Nanobody design against an HTH arsR-type domain-containing protein

The target is an HTH arsR-type domain-containing protein from Campylobacterales.

Target sequence: MEKTKIQPKDYLRAISALNDETRVLILRFLQEYGESCVCDLELSLGMLQSRLSRHLKILMEAGYLEKERKGVWSHYYIAPQDWFREKALENIKMVDVKIPPQQKACPS

Starting nanobody, numbered sequentially along the chain: QVQLQESGGGLVQAGGSLRLSCAASGSSISDYLAGWYRQAPGKQREFVAISMRDVSNYAGSVKGRFTISRDNAKNTVYLQMNSLEPEDTAVYYCNVRMEDDEYWGQGTQVTVSA

Co-folded model of the target and the binder:
């Protein structure tokens, strides 16, 4: 990654998305287990669907996640938009978070 | 469209058991994420159990006592509740959802007396 400057608004959006324990947990889960369908995330994290969807949307809009619809469920995966976000995700690995065991039930 | 009807609630003494049923009509729910949630008076609705296929997860307060299960042939989701405690008293709601679809039942009252 080259030294591309980040704009102030974009910087604040990128950092603000990480200022939440649940969003850090989601990122750490995806870093540990890779691409996950939203159903598996709900099963594994034990959280209300509306709460999970809100956090996933924030993380996507902040440039850390992408999603792909595969059949009836969307799958989410780590996809930093730039070098700054890639480094932020490396720093997140240092956070002492208890990552729950993965539960896999999504078809395909 | 899916319609959900819970049944099996009632009054039970502490230590007792109840089995809740959630019968779905309209469409098959076999590919839906199914769950049970509960709401005690004055509290927010809270997660109890969730299931898809052979995979399930539970709130810590009910783990080991409650079991969610399915019978796809009957288009029905169950919650077996054992070793009930007064703190389990609540209206229990069935929920089924896909990413774009969500359906709730009307709820069934469970009351656990000391």
């Amino acid at each position: 990654m080259e030294k591309t400057k980040i704009q102030p608004k974009d910087y604040l959006r990128a950092i603000s998305a990480l200022n939440d324990e649940t969003r850090v947990l989601i990122l750490r889960f995806l870093q540990e287990y890779g691409e996950s369908c939203v159903c598996d995330l709900e099963l594994s994290l034990g959280m209300l669907q509306s709460r999970l969807s809100r956090h996933l949307k924030i993380l996507m809009e902040a440039g850390y996640l992408e999603k792909e619809r595969k059949g009836v469920w969307s799958h989410y995966y780590i996809a930093p938009q730039d070098w700054f976000r890639e480094k932020a995700l490396e720093n997140i690995k240092m956070v002492d978070v208890k990552i729950p065991p993965q539960q896999k039930a999504c078809p395909s | 469209q899916v319609q959900l009807q819970e049944s099996g609630g009632g009054l039970v003494q502490a230590g007792g058991s109840l089995r809740l049923s959630c019968a779905a009509s309209g469409s098959s729910i076999s590919d839906y994420l199914a769950g049970w949630y509960r709401q005690a008076p004055g509290k927010q609705r809270e997660f109890v159990a969730i299931s898809m296929r052979d995979v399930s997860n539970y709130a810590g307060s009910v783990k080991g006592r409650f079991t969610i299960s399915r019978d796809n042939a009957k288009n029905t989701v169950y919650l077996q509740m054992n070793s009930l405690e007064p703190e389990d008293t609540a209206v229990y709601y069935c929920n089924v959802r896909m990413e774009d679809d969500e359906y709730w039942g009307q709820g069934t009252q469970v009351t656990v007396s000391a």

All structures and binding outcomes here are computed predictions rather than measurements.

(1) The first mutant carries p.Met98Thr in the binder's CDR3, where the methionine rests against Val72 in a target loop. Predicted affinity rises, and this mutant becomes the template. Thr98 keeps the Val72 contact and adds a backbone hydrogen bond to the target's Gln49. Backbone bonds also appear from binder Glu99 to Gln49 and from binder Asp31 to target Trp73, while Glu99 loses its salt bridge to target Lys67. The shorter side chain may let the loop settle more favorably.

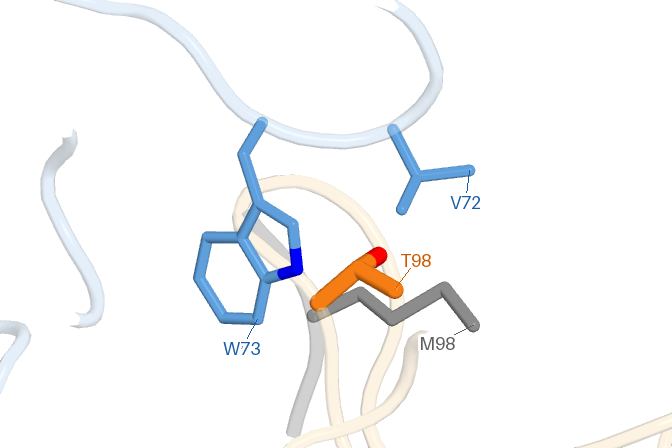
The p.Met98Thr change beside target Val72 and Trp73, with the old side chain in gray, the new one in orange and target residues in blue. Throughout, dashed lines are the polar contacts of just the one model drawn; the text goes by what most predictions agree on, which may be fewer bonds.

(2) In CDR2, p.Val55Ala trims a valine that touches the target's Leu43, Gln103 and Ala105. Predicted affinity holds steady, so the template stays. Alanine still reaches Leu43 and Gln103, and neighboring Ser56 gains a backbone hydrogen bond to Gln103. The valine's extra bulk appears dispensable.

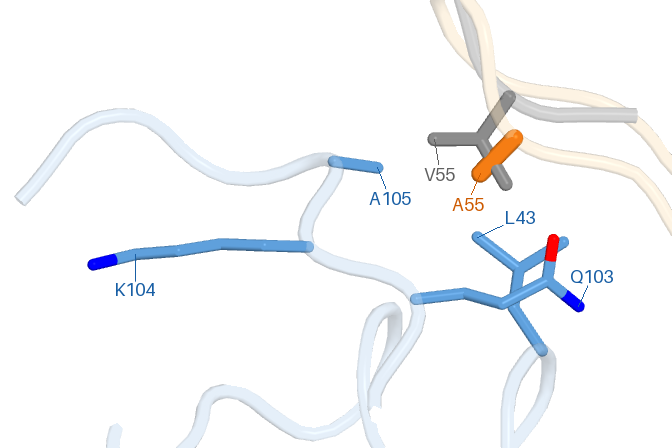
The p.Val55Ala change with target Leu43, Gln103, Lys104 and Ala105.

(3) Next comes p.Val55Pro/p.Thr98Ser/p.Glu99Pro. Val55 has the contacts just described, and Thr98 meets target Gln49 and Val72. Glu99 lies against the target's Trp73 and hydrogen-bonds to Gln49 and to Ser74, including the Ser74 backbone. Predicted affinity falls sharply, and the mutant is dropped. No reliable binding arrangement emerges. Proline has neither a backbone NH nor a polar side chain, so it could disrupt the bonding at position 99, but the three changes cannot be separated.

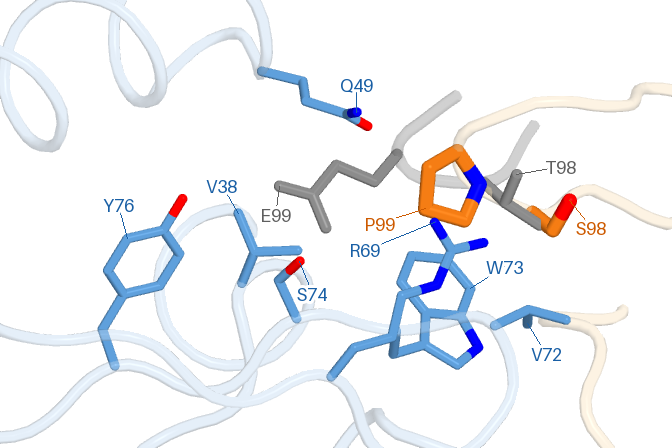
The p.Thr98Ser and p.Glu99Pro changes near target Gln49, Val72, Trp73 and Ser74.

(4) With p.Arg97Ala, CDR3 gives up an arginine that forms a salt bridge with target Glu42 and a hydrogen bond with target Gln49. Predicted affinity rises, making this the new template. Ala97 sits against Gln49, and the binder's Leu33, Tyr37 and Phe47 gain contacts with the target's Glu42, Leu48 and Gly46, respectively. Some contacts elsewhere lapse, including that of Thr98 with Val72. Removing the long side chain probably lets the nanobody's body fit more closely, which may be worth more than the salt bridge.

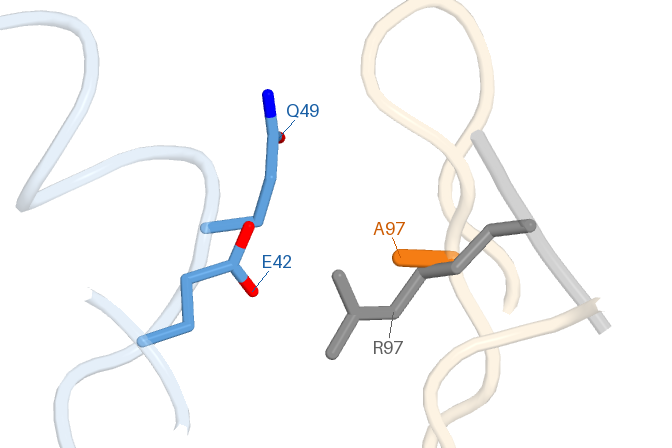
The p.Arg97Ala change with target Glu42 and Gln49.

(5) The change p.Arg53Phe replaces a CDR2 arginine that hydrogen-bonds to the backbone of Ala105 and leans on Pro107, both in the target's C-terminal tail. Here predicted affinity falls, and the template is kept. Phe53 touches Ala105, but the hydrogen bond and the Pro107 contact are gone. A rigid ring with no hydrogen-bond donor seems to suit this loop less well than a long, flexible, polar side chain.

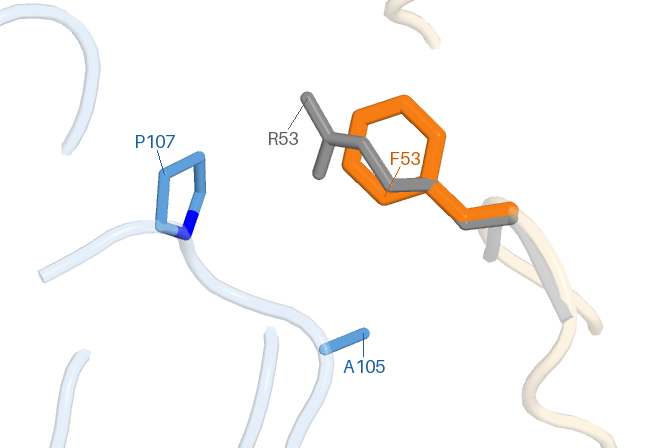
The p.Arg53Phe change with target Ala105 and Pro107.

(6) This mutant combines p.Ser51Tyr/p.Glu99Asp/p.Asp100Tyr. Ser51 in CDR2 only grazes target Leu43. Glu99 and Asp100 both form salt bridges with Arg69 on a target strand, and Glu99 also engages Gln49, Trp73 and Ser74. The result is a large fall in predicted affinity, and the changes are discarded. Asp99 retains the Trp73 and Ser74 interactions but loses Gln49 and Arg69. Tyr100 hydrogen-bonds to Arg69 and lies against it and Val72, while Tyr51 adds little. The shorter acid or either bulky ring could be responsible.

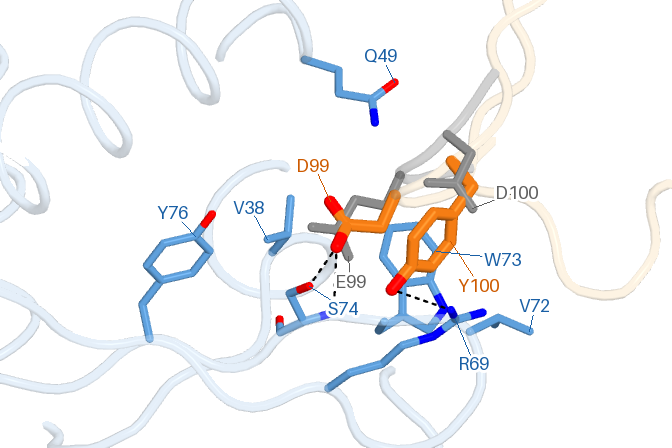
The p.Glu99Asp and p.Asp100Tyr changes near target Gln49, Arg69, Val72, Trp73 and Ser74.

(7) The change p.Thr98Gly removes a side chain that, in the present template, only brushes the target's Gln49 and Trp73. Predicted affinity is essentially unchanged, and Thr98 stays. Glycine makes the same faint contacts, although binder Glu99 loses its salt bridge to target Arg69. The earlier gain at position 98 may therefore owe more to removing methionine than to adding threonine.

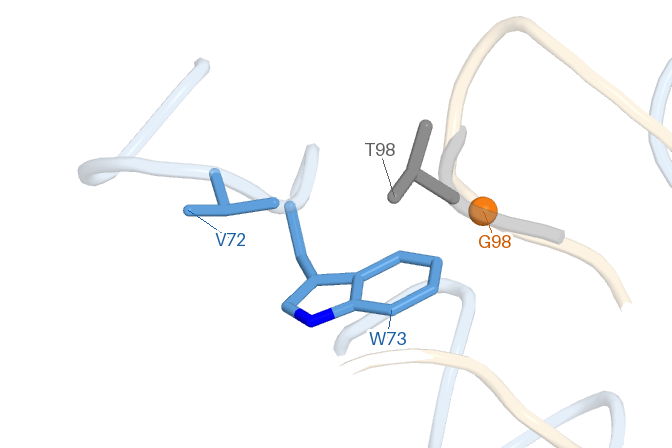
The p.Thr98Gly change with target Val72 and Trp73.

(8) In p.Ile50Leu/p.Ser51His/p.Asp100Pro, the outgoing CDR2 isoleucine rests on Glu42 and Leu43 of a target helix, the serine grazes Leu43, and the aspartate pairs with target Arg69. Predicted affinity rises, and all three changes enter the template. Leu50 now covers Leu43 and Gly46, whereas His51 and Pro100 hardly meet the target. Binder Glu99 loses its bonds to Gln49 and Arg69. Leucine may fit the end of the helix better, and proline may stiffen CDR3, but neither is tested alone. Evidently the salt bridges to Arg69 are not required.

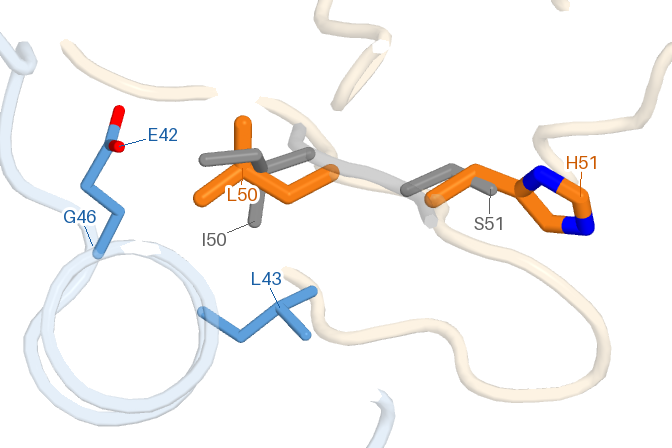
The p.Ile50Leu and p.Ser51His changes with target Glu42, Leu43 and Gly46.

(9) The mutant p.Arg53Leu/p.Asn95Asp/p.Glu102Lys alters three charges. Arg53 contacts target Pro107. In CDR3, Asn95 has no consistent partner on the target, and Glu102 skims its Leu48, Gln49 and Ser50. Predicted affinity falls steeply, so the template stands. The complex cannot be modelled with confidence, leaving no new contacts to interpret. Losing Arg53 may contribute, as mutant 5 suggests, but so may either new charge.

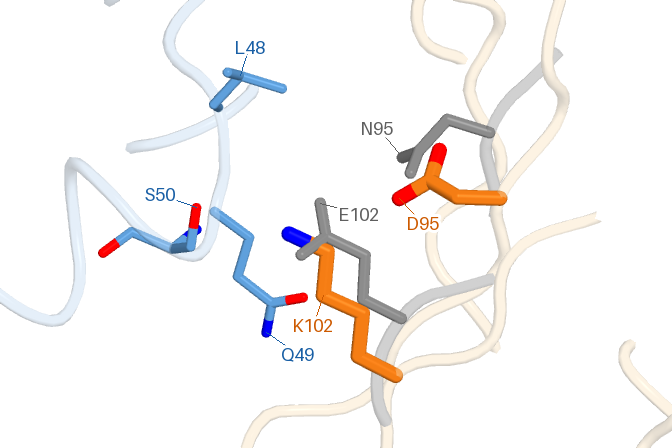
The p.Asn95Asp and p.Glu102Lys changes with target Leu48, Gln49 and Ser50.

(10) In CDR1, p.Asp31Gly removes an aspartate that makes only glancing contact with target Trp73. There is no appreciable shift in predicted affinity, and the change is not kept. Gly31 remains marginal. The binder's Tyr32 and Met52 gain contact with Trp73, while its Leu33 loses target Cys39. These small rearrangements appear to cancel out.

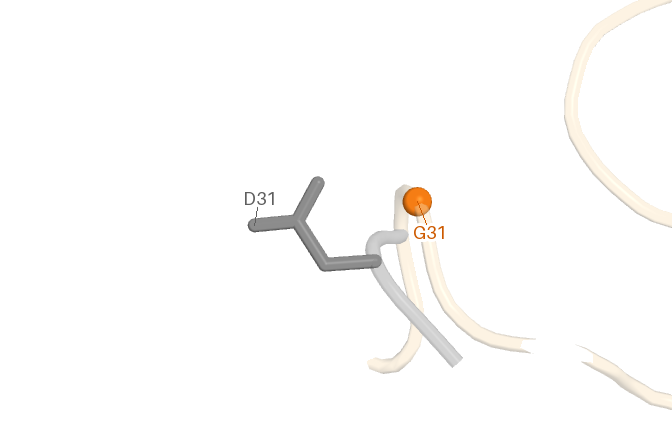
The p.Asp31Gly change, with no target residue close enough to be drawn.

(11) The change p.Pro100Phe puts an aromatic ring in place of a proline that scarcely reaches target Gln49. Predicted affinity falls, and Pro100 is retained. Phe100 lies against the target's Arg69, and binder Glu99 regains its backbone bond to Gln49, but binder Leu33 loses Cys39. Proline's restraint on the loop may matter more than an added contact at this edge.

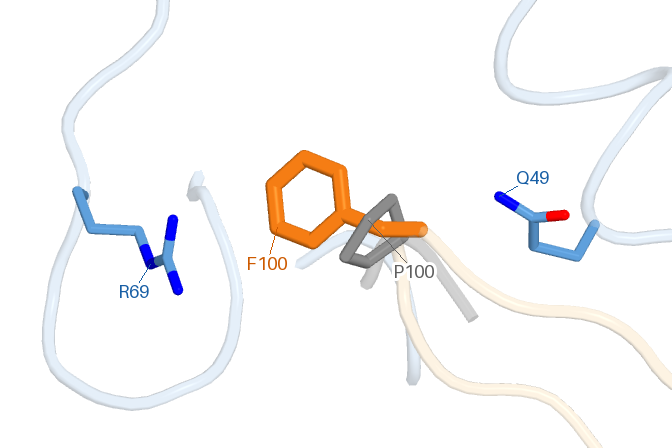
The p.Pro100Phe change with target Gln49 and Arg69.

(12) With p.Ser30Arg, a positive charge enters CDR1 at a serine that has no lasting contact with the target. Predicted affinity stays about level, as the template remains in place. Arg30 finds no partner either, and binder Glu99 merely loses some packing against target Ser74. Position 30 seems to lie outside the interface.

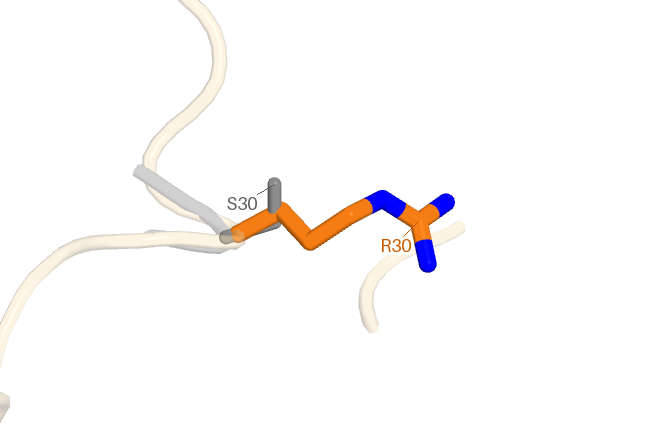
The p.Ser30Arg change, with no target residue near enough to show.

(13) The change p.His51Ala shortens a CDR2 residue that just grazes target Leu43. Predicted affinity hardly moves, and His51 stays. Alanine makes the same slight contact, with nothing altered elsewhere. This suggests that the gain in mutant 8 comes from Leu50, Pro100 or both, rather than from the histidine.

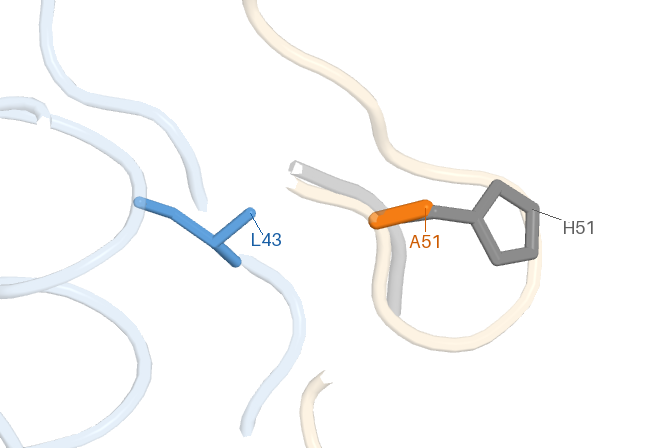
The p.His51Ala change with target Leu43.

(14) In CDR3, p.Asp101Asn neutralizes an aspartate on the fringe of target Gln49. Predicted affinity is much the same, so the template is unaltered. Asn101 is equally peripheral and the other contacts persist. The negative charge here apparently contributes little.

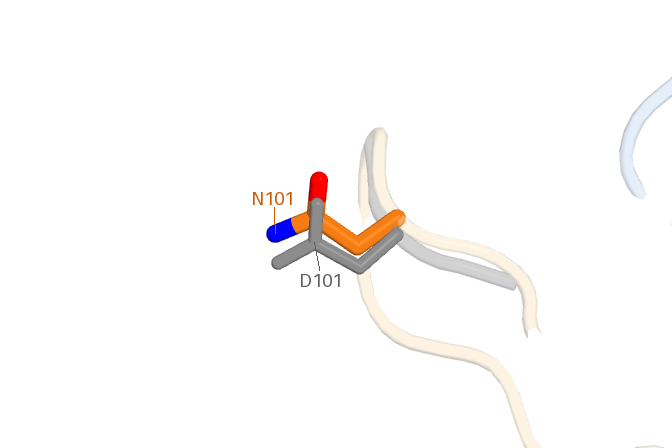
The p.Asp101Asn change, with no target residue within drawing range.

(15) The change p.Glu99Ala truncates a glutamate that nestles against the target's Val38, Trp73 and Ser74 and hydrogen-bonds to Ser74, including its backbone. Predicted affinity falls a long way, and the mutant is rejected. Ala99 keeps only Trp73, and binder Leu33 loses target Cys39. Glu99 has no salt bridge in this template, so its value probably lies in filling this site and bonding to the strand. Alanine offers neither the reach nor the polar groups.

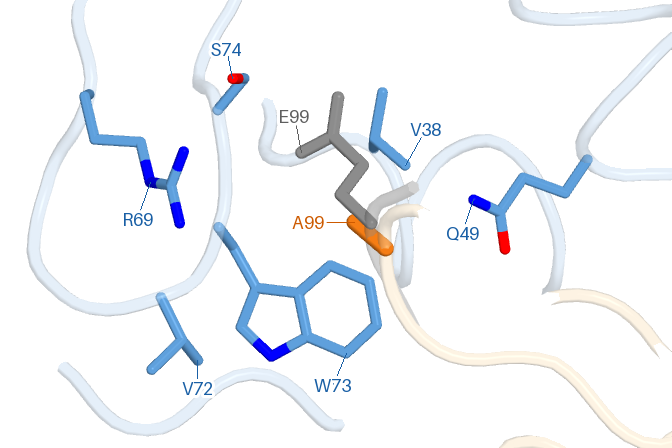
The p.Glu99Ala change near target Val38, Trp73 and Ser74.

(16) Consider p.Asp31Val/p.Arg53Asn/p.Asn57Tyr. Asp31 brushes target Trp73, and Arg53 touches target Pro107. Asn57, in CDR2, hydrogen-bonds to the backbone of the target's Leu43 and rests against its Gln103. Predicted affinity falls heavily, and none of the changes is carried forward. The modelling yields no trustworthy placement of the nanobody. Tyrosine may be too large to reproduce the asparagine's close hydrogen bond, although Arg53 is lost again and Val31 could also contribute.

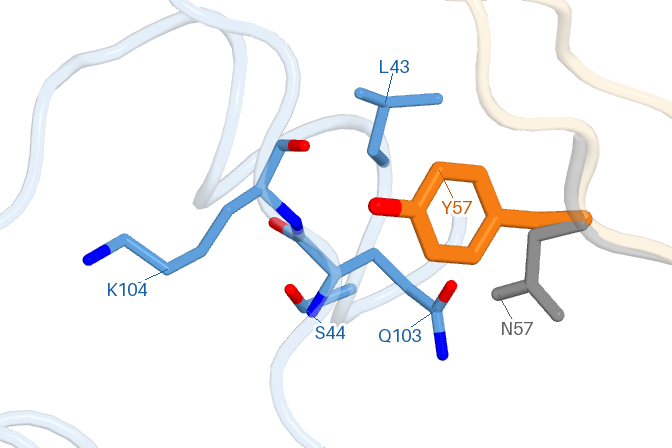
The p.Asn57Tyr change, laid onto the template's pose, with target Leu43, Ser44, Gln103 and Lys104.

(17) The change p.Leu33Phe enlarges a CDR1 leucine seated against Cys39, Glu42 and Leu43 on the target helix. The fall in predicted affinity is large, and Leu33 stays. No dependable bound structure is obtained. Since this is a single change that preserves hydrophobic character, shape is the likely problem: the ring probably cannot fit where leucine does.

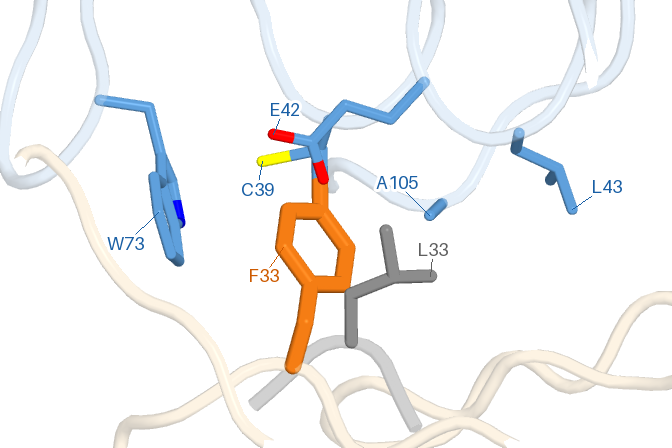
The p.Leu33Phe change with target Cys39, Glu42, Leu43, Trp73 and Ala105.

The best design overall is mutant 8, which carries p.Ile50Leu/p.Ser51His/p.Arg97Ala/p.Met98Thr/p.Asp100Pro relative to the start. Its predicted affinity is far higher than that of the starting nanobody, although its interface is modelled with only moderate confidence.

Final sequence: QVQLQESGGGLVQAGGSLRLSCAASGSSISDYLAGWYRQAPGKQREFVALHMRDVSNYAGSVKGRFTISRDNAKNTVYLQMNSLEPEDTAVYYCNVATEPDEYWGQGTQVTVSA

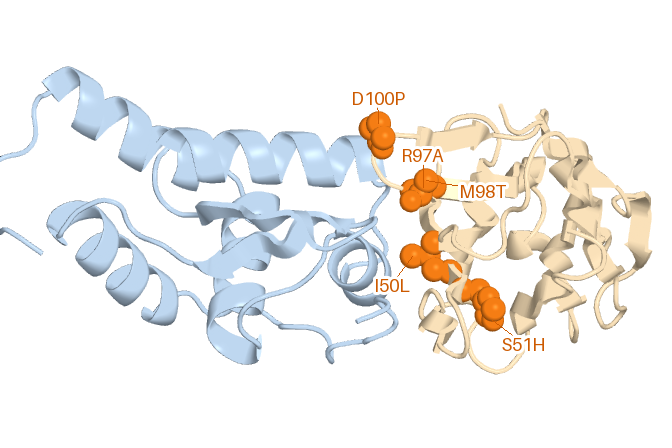
The whole final complex, with the target in pale blue, the binder in pale orange and side chains that differ from the start as orange spheres.

The predictions favor a binder that fits closely over the target helix bearing Cys39, Glu42 and Leu43. Binder Leu33 and Leu50 supply medium-sized aliphatic side chains there, Met52 bridges target Cys39 and Ala105, and Asn57 bonds to the Leu43 backbone. Framework residues Tyr37, Phe47 and Trp104 cover the adjoining target loop at Gly46 and Leu48, though they are never varied. On the target strand, Ser74 calls for a hydrogen-bonding partner that also reaches Val38 and Trp73, and binder Glu99 is the clearest such anchor.

Around that core, the predictions favor small residues at binder positions 97 and 98, proline over phenylalanine at 100, and arginine at 53 beside the target's tail. Positions 30, 31, 51, 55 and 101 each tolerate the single change tried. The things to avoid are phenylalanine at 33 or 53, truncating Glu99, and preserving salt bridges to target Glu42 or Arg69 for their own sake. Against this target, close fit and well-placed hydrogen bonds appear to do more for predicted affinity than charge pairing.